# A minibinder along a strand edge of indolepyruvate oxidoreductase subunit beta

The target, indolepyruvate oxidoreductase subunit beta from the Terrabacteria group: MTKNILLTGIGGQGTITASKLLTIGLMSEGYDVKMSEVHGMSQREGQVLTHLRYGDKVYSPVVPQGEADIIMGFEELEVLRNIDYLREDGVVVLNTARFNPIGVLSGKDKYPENTKELIEARAGKVYAFDASEEAKKLGNQKVMNIILLGTIIKKMNLEEIDWDKIIEENVKEKFIEINKKALRVGIELV

The starting design, an 89-residue minibinder: MKVEIKALVKDGILYADVNFYKEPGDKKPYATAKIMMNPASAFADDDAEAELPSWEPPSEDNKEPKLVTRKVKYKNIKDGELQVFTEDV

This is the structural model for those sequences.
Amino acid sequence: MTKNILLTGIGGQGTITASKLLTIGLMSEGYDVKMSEVHGMSQREGQVLTHLRYGDKVYSPVVPQGEADIIMGFEELEVLRNIDYLREDGVVVLNTARFNPIGVLSGKDKYPENTKELIEARAGKVYAFDASEEAKKLGNQKVMNIILLGTIIKKMNLEEIDWDKIIEENVKEKFIEINKKALRVGIELV
Amino acid sequence: MKVEIKALVKDGILYADVNFYKEPGDKKPYATAKIMMNPASAFADDDAEAELPSWEPPSEDNKEPKLVTRKVKYKNIKDGELQVFTEDV
């Protein structure tokens, strides 16, 4: 059985991308993994959509519509725009940030006032929090993406993977401890 | 559409940077992708083909690009050796 993770929003900032760390950890556990971080959609420069699929054998790199087990979003509108990827009773982890896309700034579109409620109408469960504020509490804004990764680890039942070791091996020495803390924070938030 | 793929295997992971060009002569890619997968997952058999994500370019009838899969030929990716592929689609 293939598991499907979709990460949406503005792309991987910080000490290491969440998608890269997740991919490495899953491969270390013996999963077959295909990860594709795609950029350059014409209407939304700077937007990133990451498809991550894993299991005993993964035949295609693209998450089918309606098959995402979890959507993790760095930005609310991007989650809503991609909500049709979510499987029935799928999980959404939502960073409660808003970014005004070009259409909204130009006055041609409006940012929906009820984005969270629209997401909640489609998802089996929604976990929403301000990941930037959580990173600020840790003293390093660059670990926001790792806090969000921790939520995926919890909701996809991936805690048996030795993420401390994965962090130690793939993160610069000076950032190892803050990344471990950030991951624990994310796990505890959901 | 032209697809350019720069692929590298390092420490048992296939990495690829993919550039999608609307026209072969374009200097700026229409879209890009960063890919990670198991090298064995990239091959259906002993053949030098892999299924990679790709974008269908916008058209007069459809302005939204669509993410699809596409078979791409590549050969002899040795650990630490960069390979560059191009394919017209």
């Amino acid at each position: 059985m293939t598991k499907n993770i979709l990460l949406t929003g503005i792309g991987g900032q910080g000490t290491i991308t969440a998608s890269k760390l997740l991919t490495i950890g899953l491969m270390s556990e013996g999963y077959d993994v295909k990860m594709s971080e795609v950029h350059g959609m014409s209407q939304r420069e700077g937007q990133v959509l990451t498809h991550l699929r894993y299991g005993d054998k993964v035949y295609s790199p693209v998450v089918p519509q309606g098959e995402a087990d979890i959507i993790m979003g760095f930005e609310e509108l991007e989650v809503l725009r991609n909500i049709d990827y979510l499987r029935e009773d799928g999980v959404v982890v939502l960073n409660t940030a808003r970014f005004n896309p070009i259409g909204v700034l130009s006055g041609k579109d409006k940012y929906p006032e009820n984005t969270k409620e629209l997401i909640e109408a489609r998802a089996g469960k929604v976990y929403a929090f301000d990941a930037s504020e959580e990173a600020k509490k840790l003293g390093n804004q660059k670990v926001m993406n790792i806090i969000l990764l921790g939520t995926i680890i919890k909701k996809m039942n991936l805690e048996e993977i030795d993420w401390d070791k994965i962090i130690e091996e793939n993160v610069k020495e000076k950032f190892i401890e803050i990344n471990k803390k950030a991951l624990r924070v994310g796990i505890e938030l959901v | 559409m032209k697809v350019e793929i720069k692929a590298l295997v390092k420490d048992g992971i296939l990495y690829a940077d993919v550039n999608f060009y609307k026209e072969p002569g374009d200097k700026k890619p229409y879209a890009t992708a960063k890919i990670m997968m198991n090298p064995a997952s990239a091959f259906a058999d002993d053949d030098a083909e892999a299924e990679l994500p790709s974008w269908e370019p916008p058209s007069e009838d459809n302005k939204e690009p669509k993410l699809v899969t596409r078979k791409v030929k590549y050969k002899n990716i040795k650990d630490g050796e960069l390979q560059v592929f191009t394919e017209d689609v």

The site centres on a target strand running from Asp32 to Gly40, which pairs with the binder's third strand through backbone hydrogen bonds. On one side lies a target helix bearing Ile16, Lys20, Thr23, Ile24 and Met27. On the other, the target's Val38, Leu49, His51, Pro61 and Val62 offer a largely nonpolar surface. All structures and outcomes here are computed rather than measured, and real binding may differ.

## The paired strand and its flanks

The first step puts alanine in place of the binder's Thr32 and histidine in place of Asn38. Against the starting design, predicted binding is judged equivalent. Position 32 holds target His39 through its backbone, which alanine can do too. His38 still rests on target Met27 but loses the hydrogen bond to the backbone of target Val33. The starting design remains the current lead.

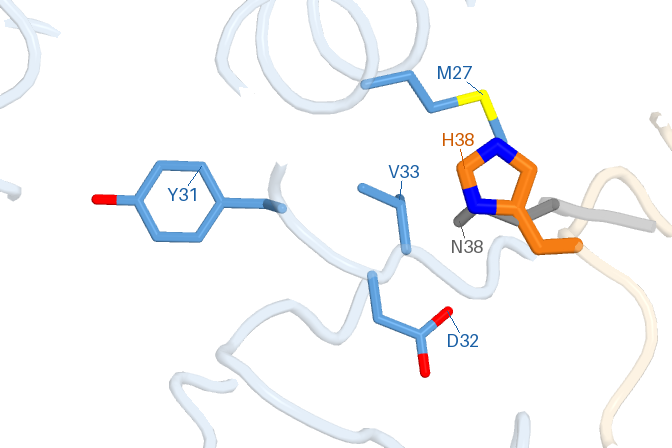
Histidine (orange) in place of binder Asn38 (gray), with target Met27, Tyr31, Asp32 and Val33 in blue. The close-ups each come from a single predicted structure, whose polar contacts are dashed; only those that persist from model to model count as bonds in the text.

When aspartate goes in place of Ala40 and alanine in place of Pro53, predicted binding improves, and both are carried forward. Position 40 only grazes target Lys57 either way, and Ala53 gives up proline's close contact with target Ser36 and Pro61. The gains appear elsewhere: binder Lys34 reaches target Ile16, while binder Trp55 and Pro65 engage target Arg44. Removing a proline may let the fourth strand settle, though neither replacement is tested alone.

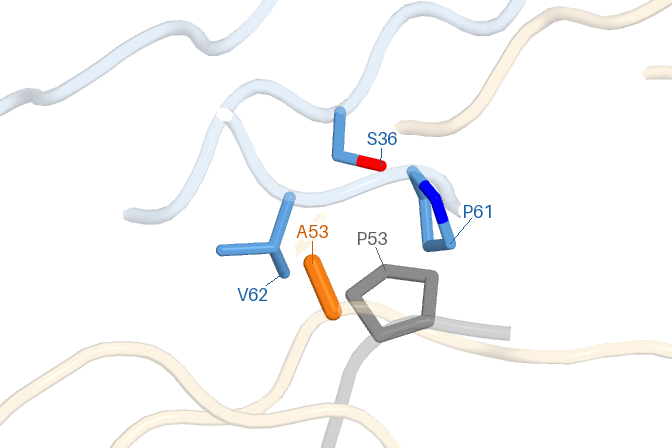
Alanine in place of binder Pro53, beside target Ser36, Pro61 and Val62.

With leucine in place of Pro29 and glutamate in place of Met36, the direction of predicted binding is steeply downward. The binder can no longer be placed reliably. Pro29 was marginal to the interface, but Met36 lay among target Lys20, Thr23, Ile24 and Met35, so burying a charge in that mostly greasy pocket is the likelier cause.

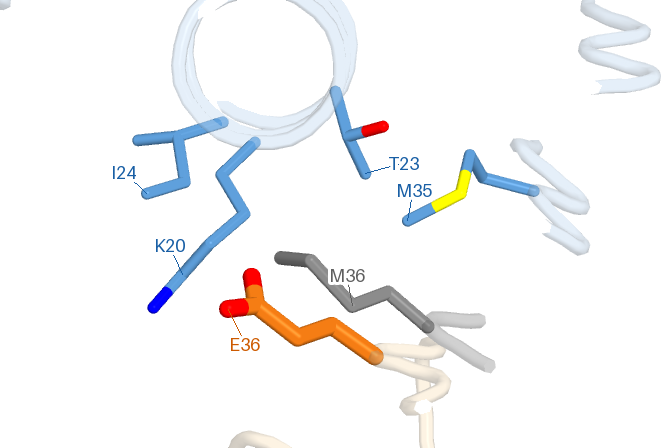
Glutamate in place of binder Met36, overlaid on the earlier pose among target Lys20, Thr23, Ile24 and Met35.

The variant with tryptophan in place of Ala31 and glutamine in place of Glu64 is one to drop, as it is expected to bind worse. The indole covers target Val38, His39 and Gly40, where alanine made little contact. However, the contacts with target Arg44 vanish and binder Glu51 leaves target Pro61, so the extra bulk may displace its neighbours.

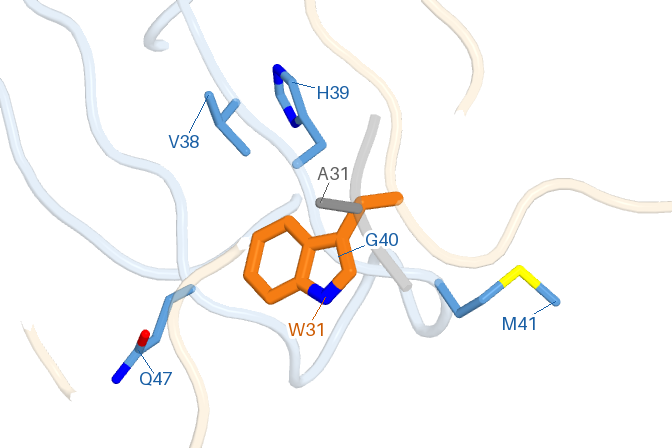
Tryptophan in place of binder Ala31, near target Val38, His39, Gly40 and Met41.

Next come glutamate in place of Met37 and threonine in place of Glu51. Against the current lead, modelled binding is judged better, and both replacements stay. Binder Glu37 lies along target Lys34 as methionine did, and adds a salt bridge to it. Thr51 preserves the contact with target Pro61. The charge pair is the natural explanation, though threonine's liking for strands could contribute.

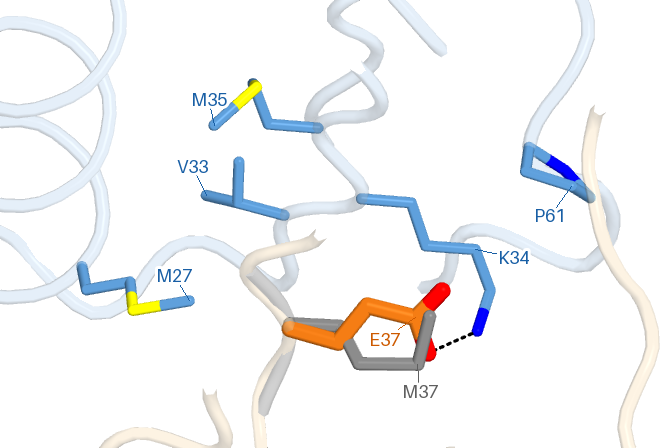
Glutamate in place of binder Met37, with target Val33, Lys34, Met35 and Pro61.

## The sheet face and the outlying loops

When serine is introduced in place of Ala44 and leucine in place of Trp55, predicted binding declines. Position 44 makes no lasting contact in either form. Trp55 spanned target Val38 and Leu49, whereas leucine only brushes target Met41 and is probably too small for this patch. Binder Tyr30 also loses its backbone hydrogen bond to that methionine.

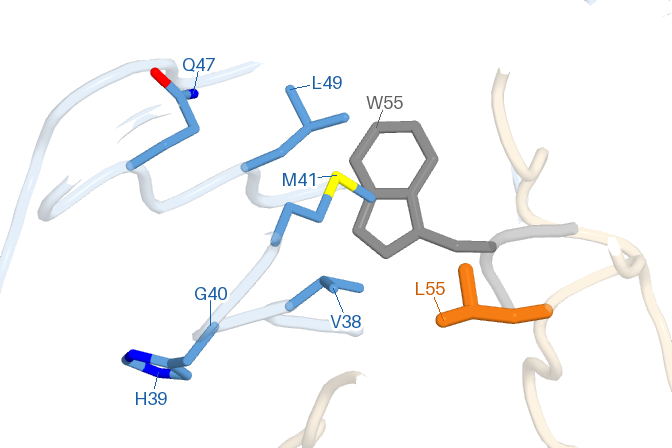
Leucine in place of binder Trp55, near target Val38, Met41 and Leu49.

For glutamate in place of Lys22 with serine in place of Ala44, computed binding moves downward. Neither position holds the target before or after. Binder Lys34 leaves target Ile16, and the current lead's salt bridge from Glu64 to target Arg81 is lost, but local contacts do not explain why.

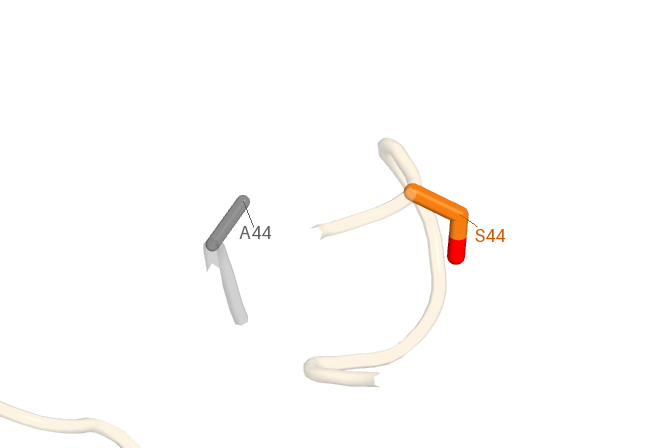
Serine in place of binder Ala44, with the old binder overlaid on the new pose and no target residue nearby.

Serine in place of Ala44 with glutamate in place of Asp45 is a discard, predicted to bind far worse. Neither residue engages the target, yet the binder shifts and loses contacts with target Ile16, Val38 and Arg81. This loop may help position the binding strands indirectly.

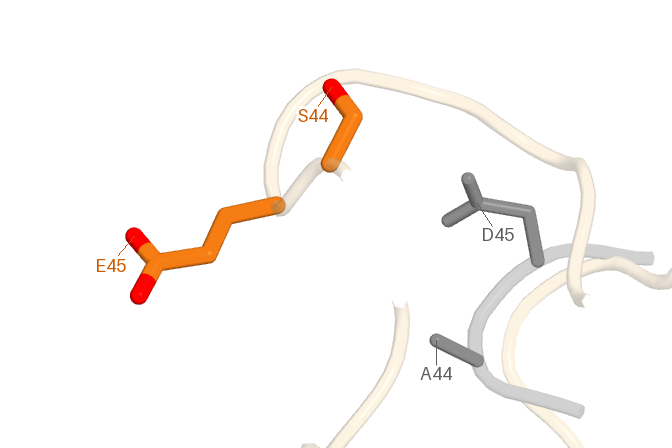
Serine and glutamate in place of binder Ala44 and Asp45, with the old binder overlaid on the new pose and no target residue nearby.

Glutamate in place of Asp45 is then paired with leucine in place of Trp55, and predicted binding is judged far worse than the current lead's. Leucine reaches target Val38 this time but still misses target Leu49, while position 45 stays off the interface. Both pairings containing Glu45 fare worse than Ser44 with Leu55, hinting that Asp45 matters in a way the contacts do not reveal.

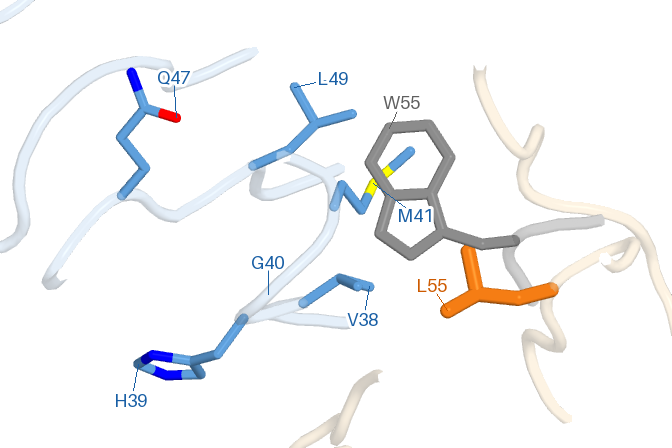
Leucine in place of binder Trp55, with target Val38, Gln47 and Leu49.

## The helix pocket, its neighbours and the periphery

When tryptophan goes in place of Met36 and valine in place of Leu67, expected binding falls sharply, and no dependable arrangement of the complex emerges. The indole may be too bulky for the pocket methionine occupied. Valine may also be too short to reach target Val38 and His51, as Leu67 did.

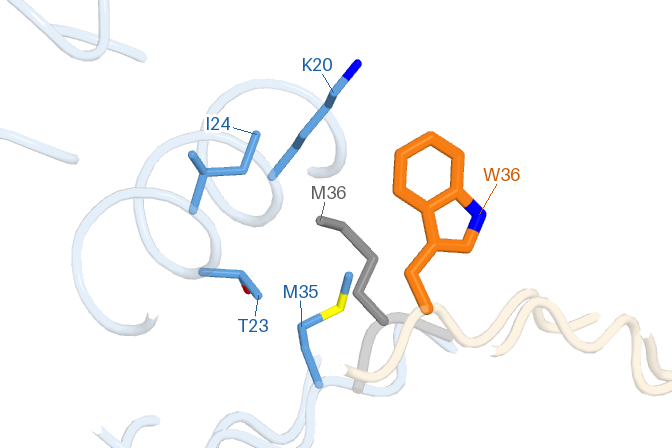
Tryptophan in place of binder Met36, overlaid on the earlier pose among target Lys20, Thr23, Ile24 and Met35.

Proline in place of binder Glu37, with arginine in place of Ala53, sends predicted binding far downward and leaves the docking uncertain. Proline cannot form the salt bridge to target Lys34 and probably distorts the pairing strand. Arginine, meanwhile, brings a long charged chain to where alanine skimmed target Val38, Pro61 and Val62.

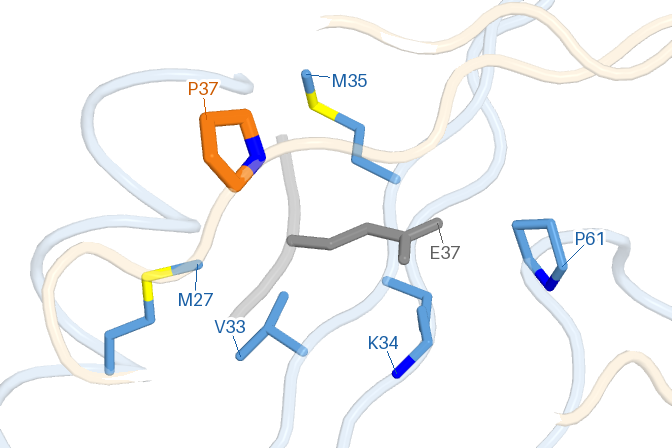
Proline in place of binder Glu37, near target Val33, Lys34 and Met35.

The variant with histidine in place of Ile35 and alanine in place of Glu64 is set aside for weaker predicted binding. Ile35 leaned on target Ser36; histidine hydrogen-bonds to that serine and the backbone of target Met35, and touches target Pro61. But alanine removes the salt bridge to target Arg81, and contacts with target Ile16 and Ile24 lapse. These losses may outweigh the new bonds.

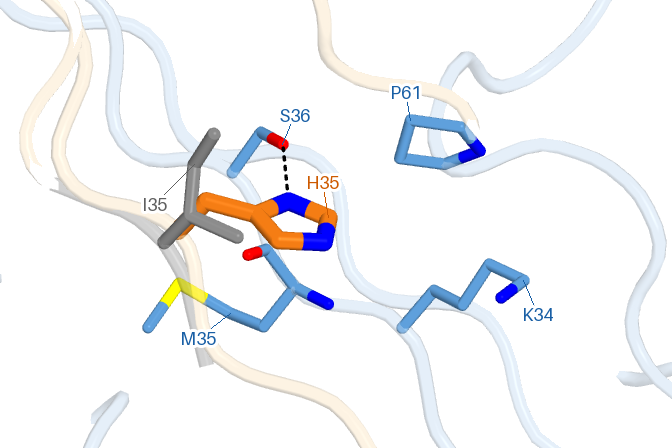
Histidine in place of binder Ile35, beside target Met35, Ser36 and Pro61.

With arginine in place of Lys2 and phenylalanine in place of Glu87, modelled binding is judged worse than the current lead's. Both sit near the binder's ends, without persistent target contact. Interactions with target Ile16, Leu49 and Arg81 disappear, for no evident local reason.

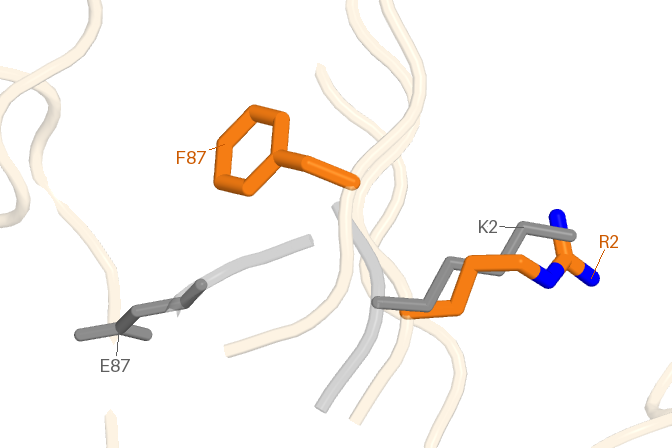
Arginine and phenylalanine in place of binder Lys2 and Glu87, with no target residue close enough to show.

When proline is put in place of binder Glu37 and methionine in place of Leu52, predicted binding declines steeply, with no trustworthy placement. Leu52 only grazed target Pro61. Proline is common to this step and the one with Arg53, so suspicion falls on a disrupted strand and the missing charge pair.

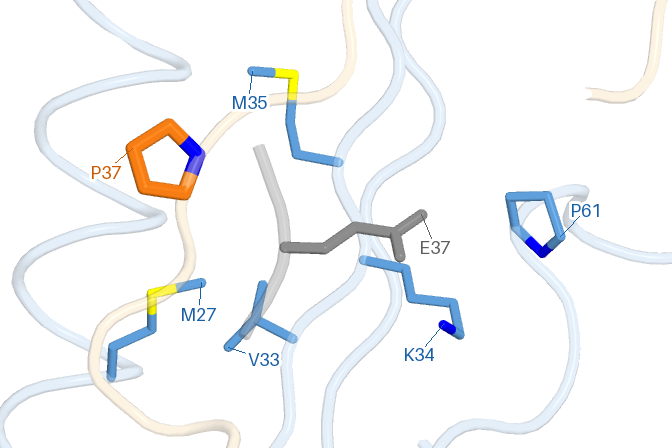
Proline in place of binder Glu37, overlaid on the earlier pose near target Val33, Lys34 and Met35.

## Side chains along the paired strand

For asparagine in place of Tyr30 and histidine in place of Asn38, the predicted direction of binding is downward. His38 keeps its contact with target Met27 and hydrogen-bonds to target Asp32, Val33 and Lys34. Asn30 touches target Met41 but loses the backbone bond to it, and contacts with target Ile16, Lys20 and Val38 are lost. Since His38 was tolerated earlier, albeit in another background, losing Tyr30 is the likelier cost.

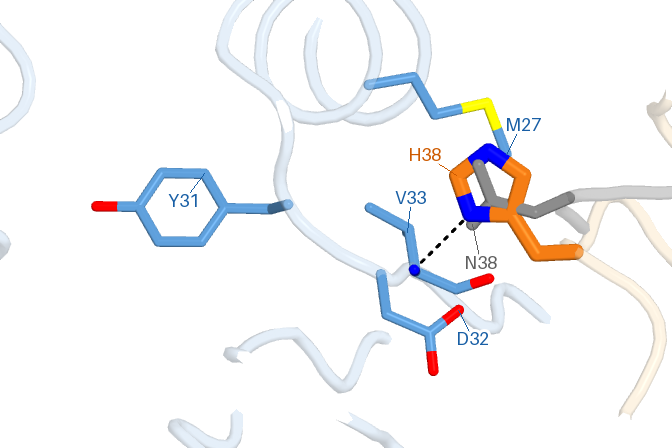
Histidine in place of binder Asn38, with target Met27, Tyr31, Asp32 and Val33.

Asparagine in place of Thr32 with leucine in place of Met36 is dropped, its expected binding much weaker. Both positions retain their backbone bonds. Leucine still meets target Thr23 and Met35 but misses target Lys20 and Ile24, suggesting that the pocket suits methionine's longer, unbranched chain. Asparagine, a poor strand former, may add to the damage.

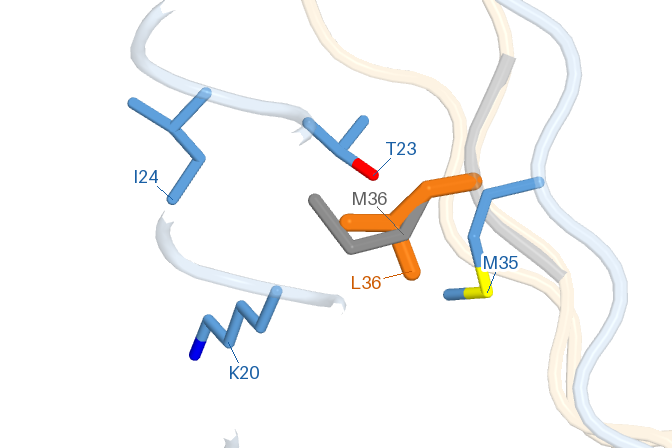
Leucine in place of binder Met36, among target Lys20, Thr23, Ile24 and Met35.

Leucine in place of Ala31 and glutamine in place of Ile35 are weighed against the current lead, and computed binding is judged worse. Leucine gains contact with target Val38, Gly40 and Met41, and glutamine adds a hydrogen bond to target Ser36. Yet binder Tyr30 loses its backbone bond, and contacts with target Ile16 and Ile24 go. As with tryptophan, bulk at position 31 may disturb the wider fit.

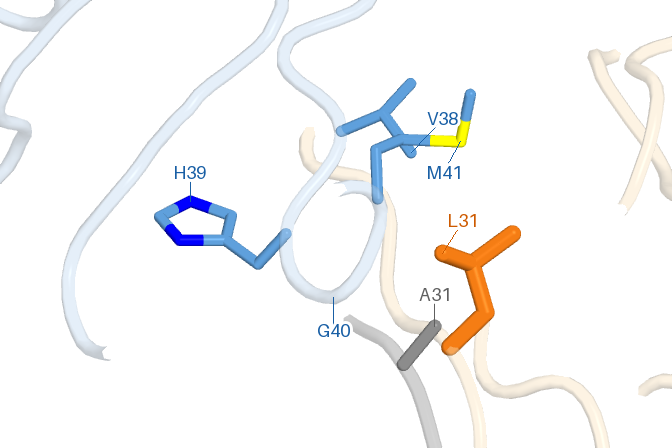
Leucine in place of binder Ala31, beside target Val38, His39, Gly40 and Met41.

When leucine is introduced in place of binder Lys34 and serine in place of Leu67, predicted binding declines. Leu34 keeps the backbone bond to target Glu37 and the contact with target Ile16, and also reaches target Lys20. Serine abandons target Val38 and His51 and merely brushes target Tyr85, which seems the more plausible cause.

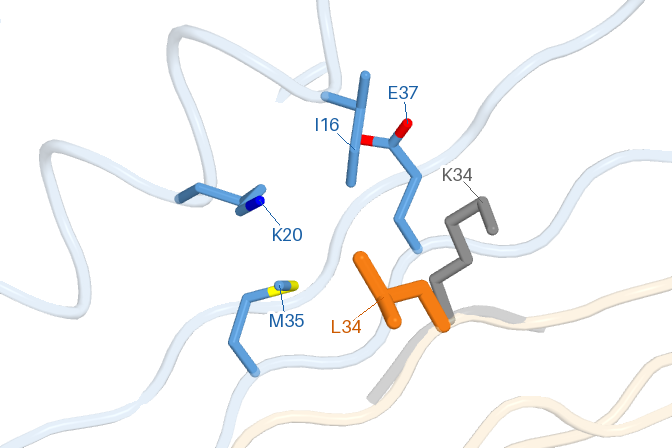
Leucine in place of binder Lys34, with target Ile16, Lys20, Met35 and Glu37.

## The whole interface

The best design carries Glu37, Asp40, Thr51 and Ala53. It is predicted to bind better than the starting design, with a confidently modelled interface.

Its sequence: MKVEIKALVKDGILYADVNFYKEPGDKKPYATAKIMENPDSAFADDDAEATLASWEPPSEDNKEPKLVTRKVKYKNIKDGELQVFTEDV

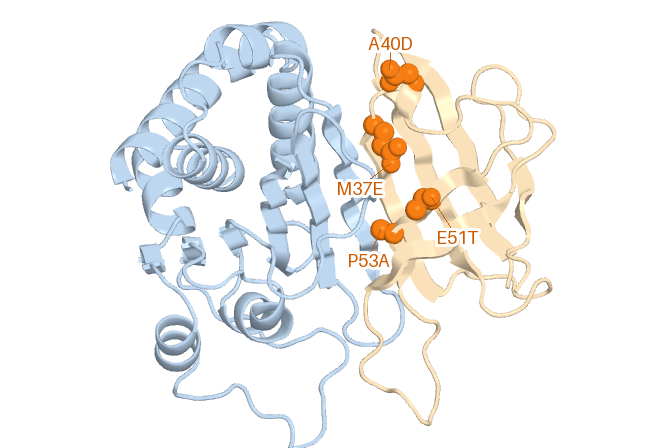
The final complex, with the target pale blue, the binder pale orange and side chains that differ from the start as orange spheres.

The predictions favor a binder strand whose positions 30, 32, 34 and 36 pair with the backbones of target Met41, His39, Glu37 and Met35. They favor a slender, nonpolar methionine at binder position 36 for the helix pocket, and glutamate at 37 facing target Lys34. Binder Ile13 and Asn38 cover target Met27, and binder Lys34 lies on target Ile16, a contact missing from many variants predicted to be weaker. On the other face, they favor large hydrophobes at binder positions 55 and 67 over target Val38, Leu49 and His51, threonines at 51 and 69 against target Pro61, and an acid at 64 for target Arg81.

Because replacements came in pairs, individual preferences remain inferences. With that caution, the predictions favor keeping binder positions 31 and 53 small, retaining Tyr30 and Ile35, and leaving Ala44 and Asp45 alone. They argue against proline in the pairing strand, against charge, bulk or branching at position 36, and against adding local contacts at the expense of the fit along the rest of the site.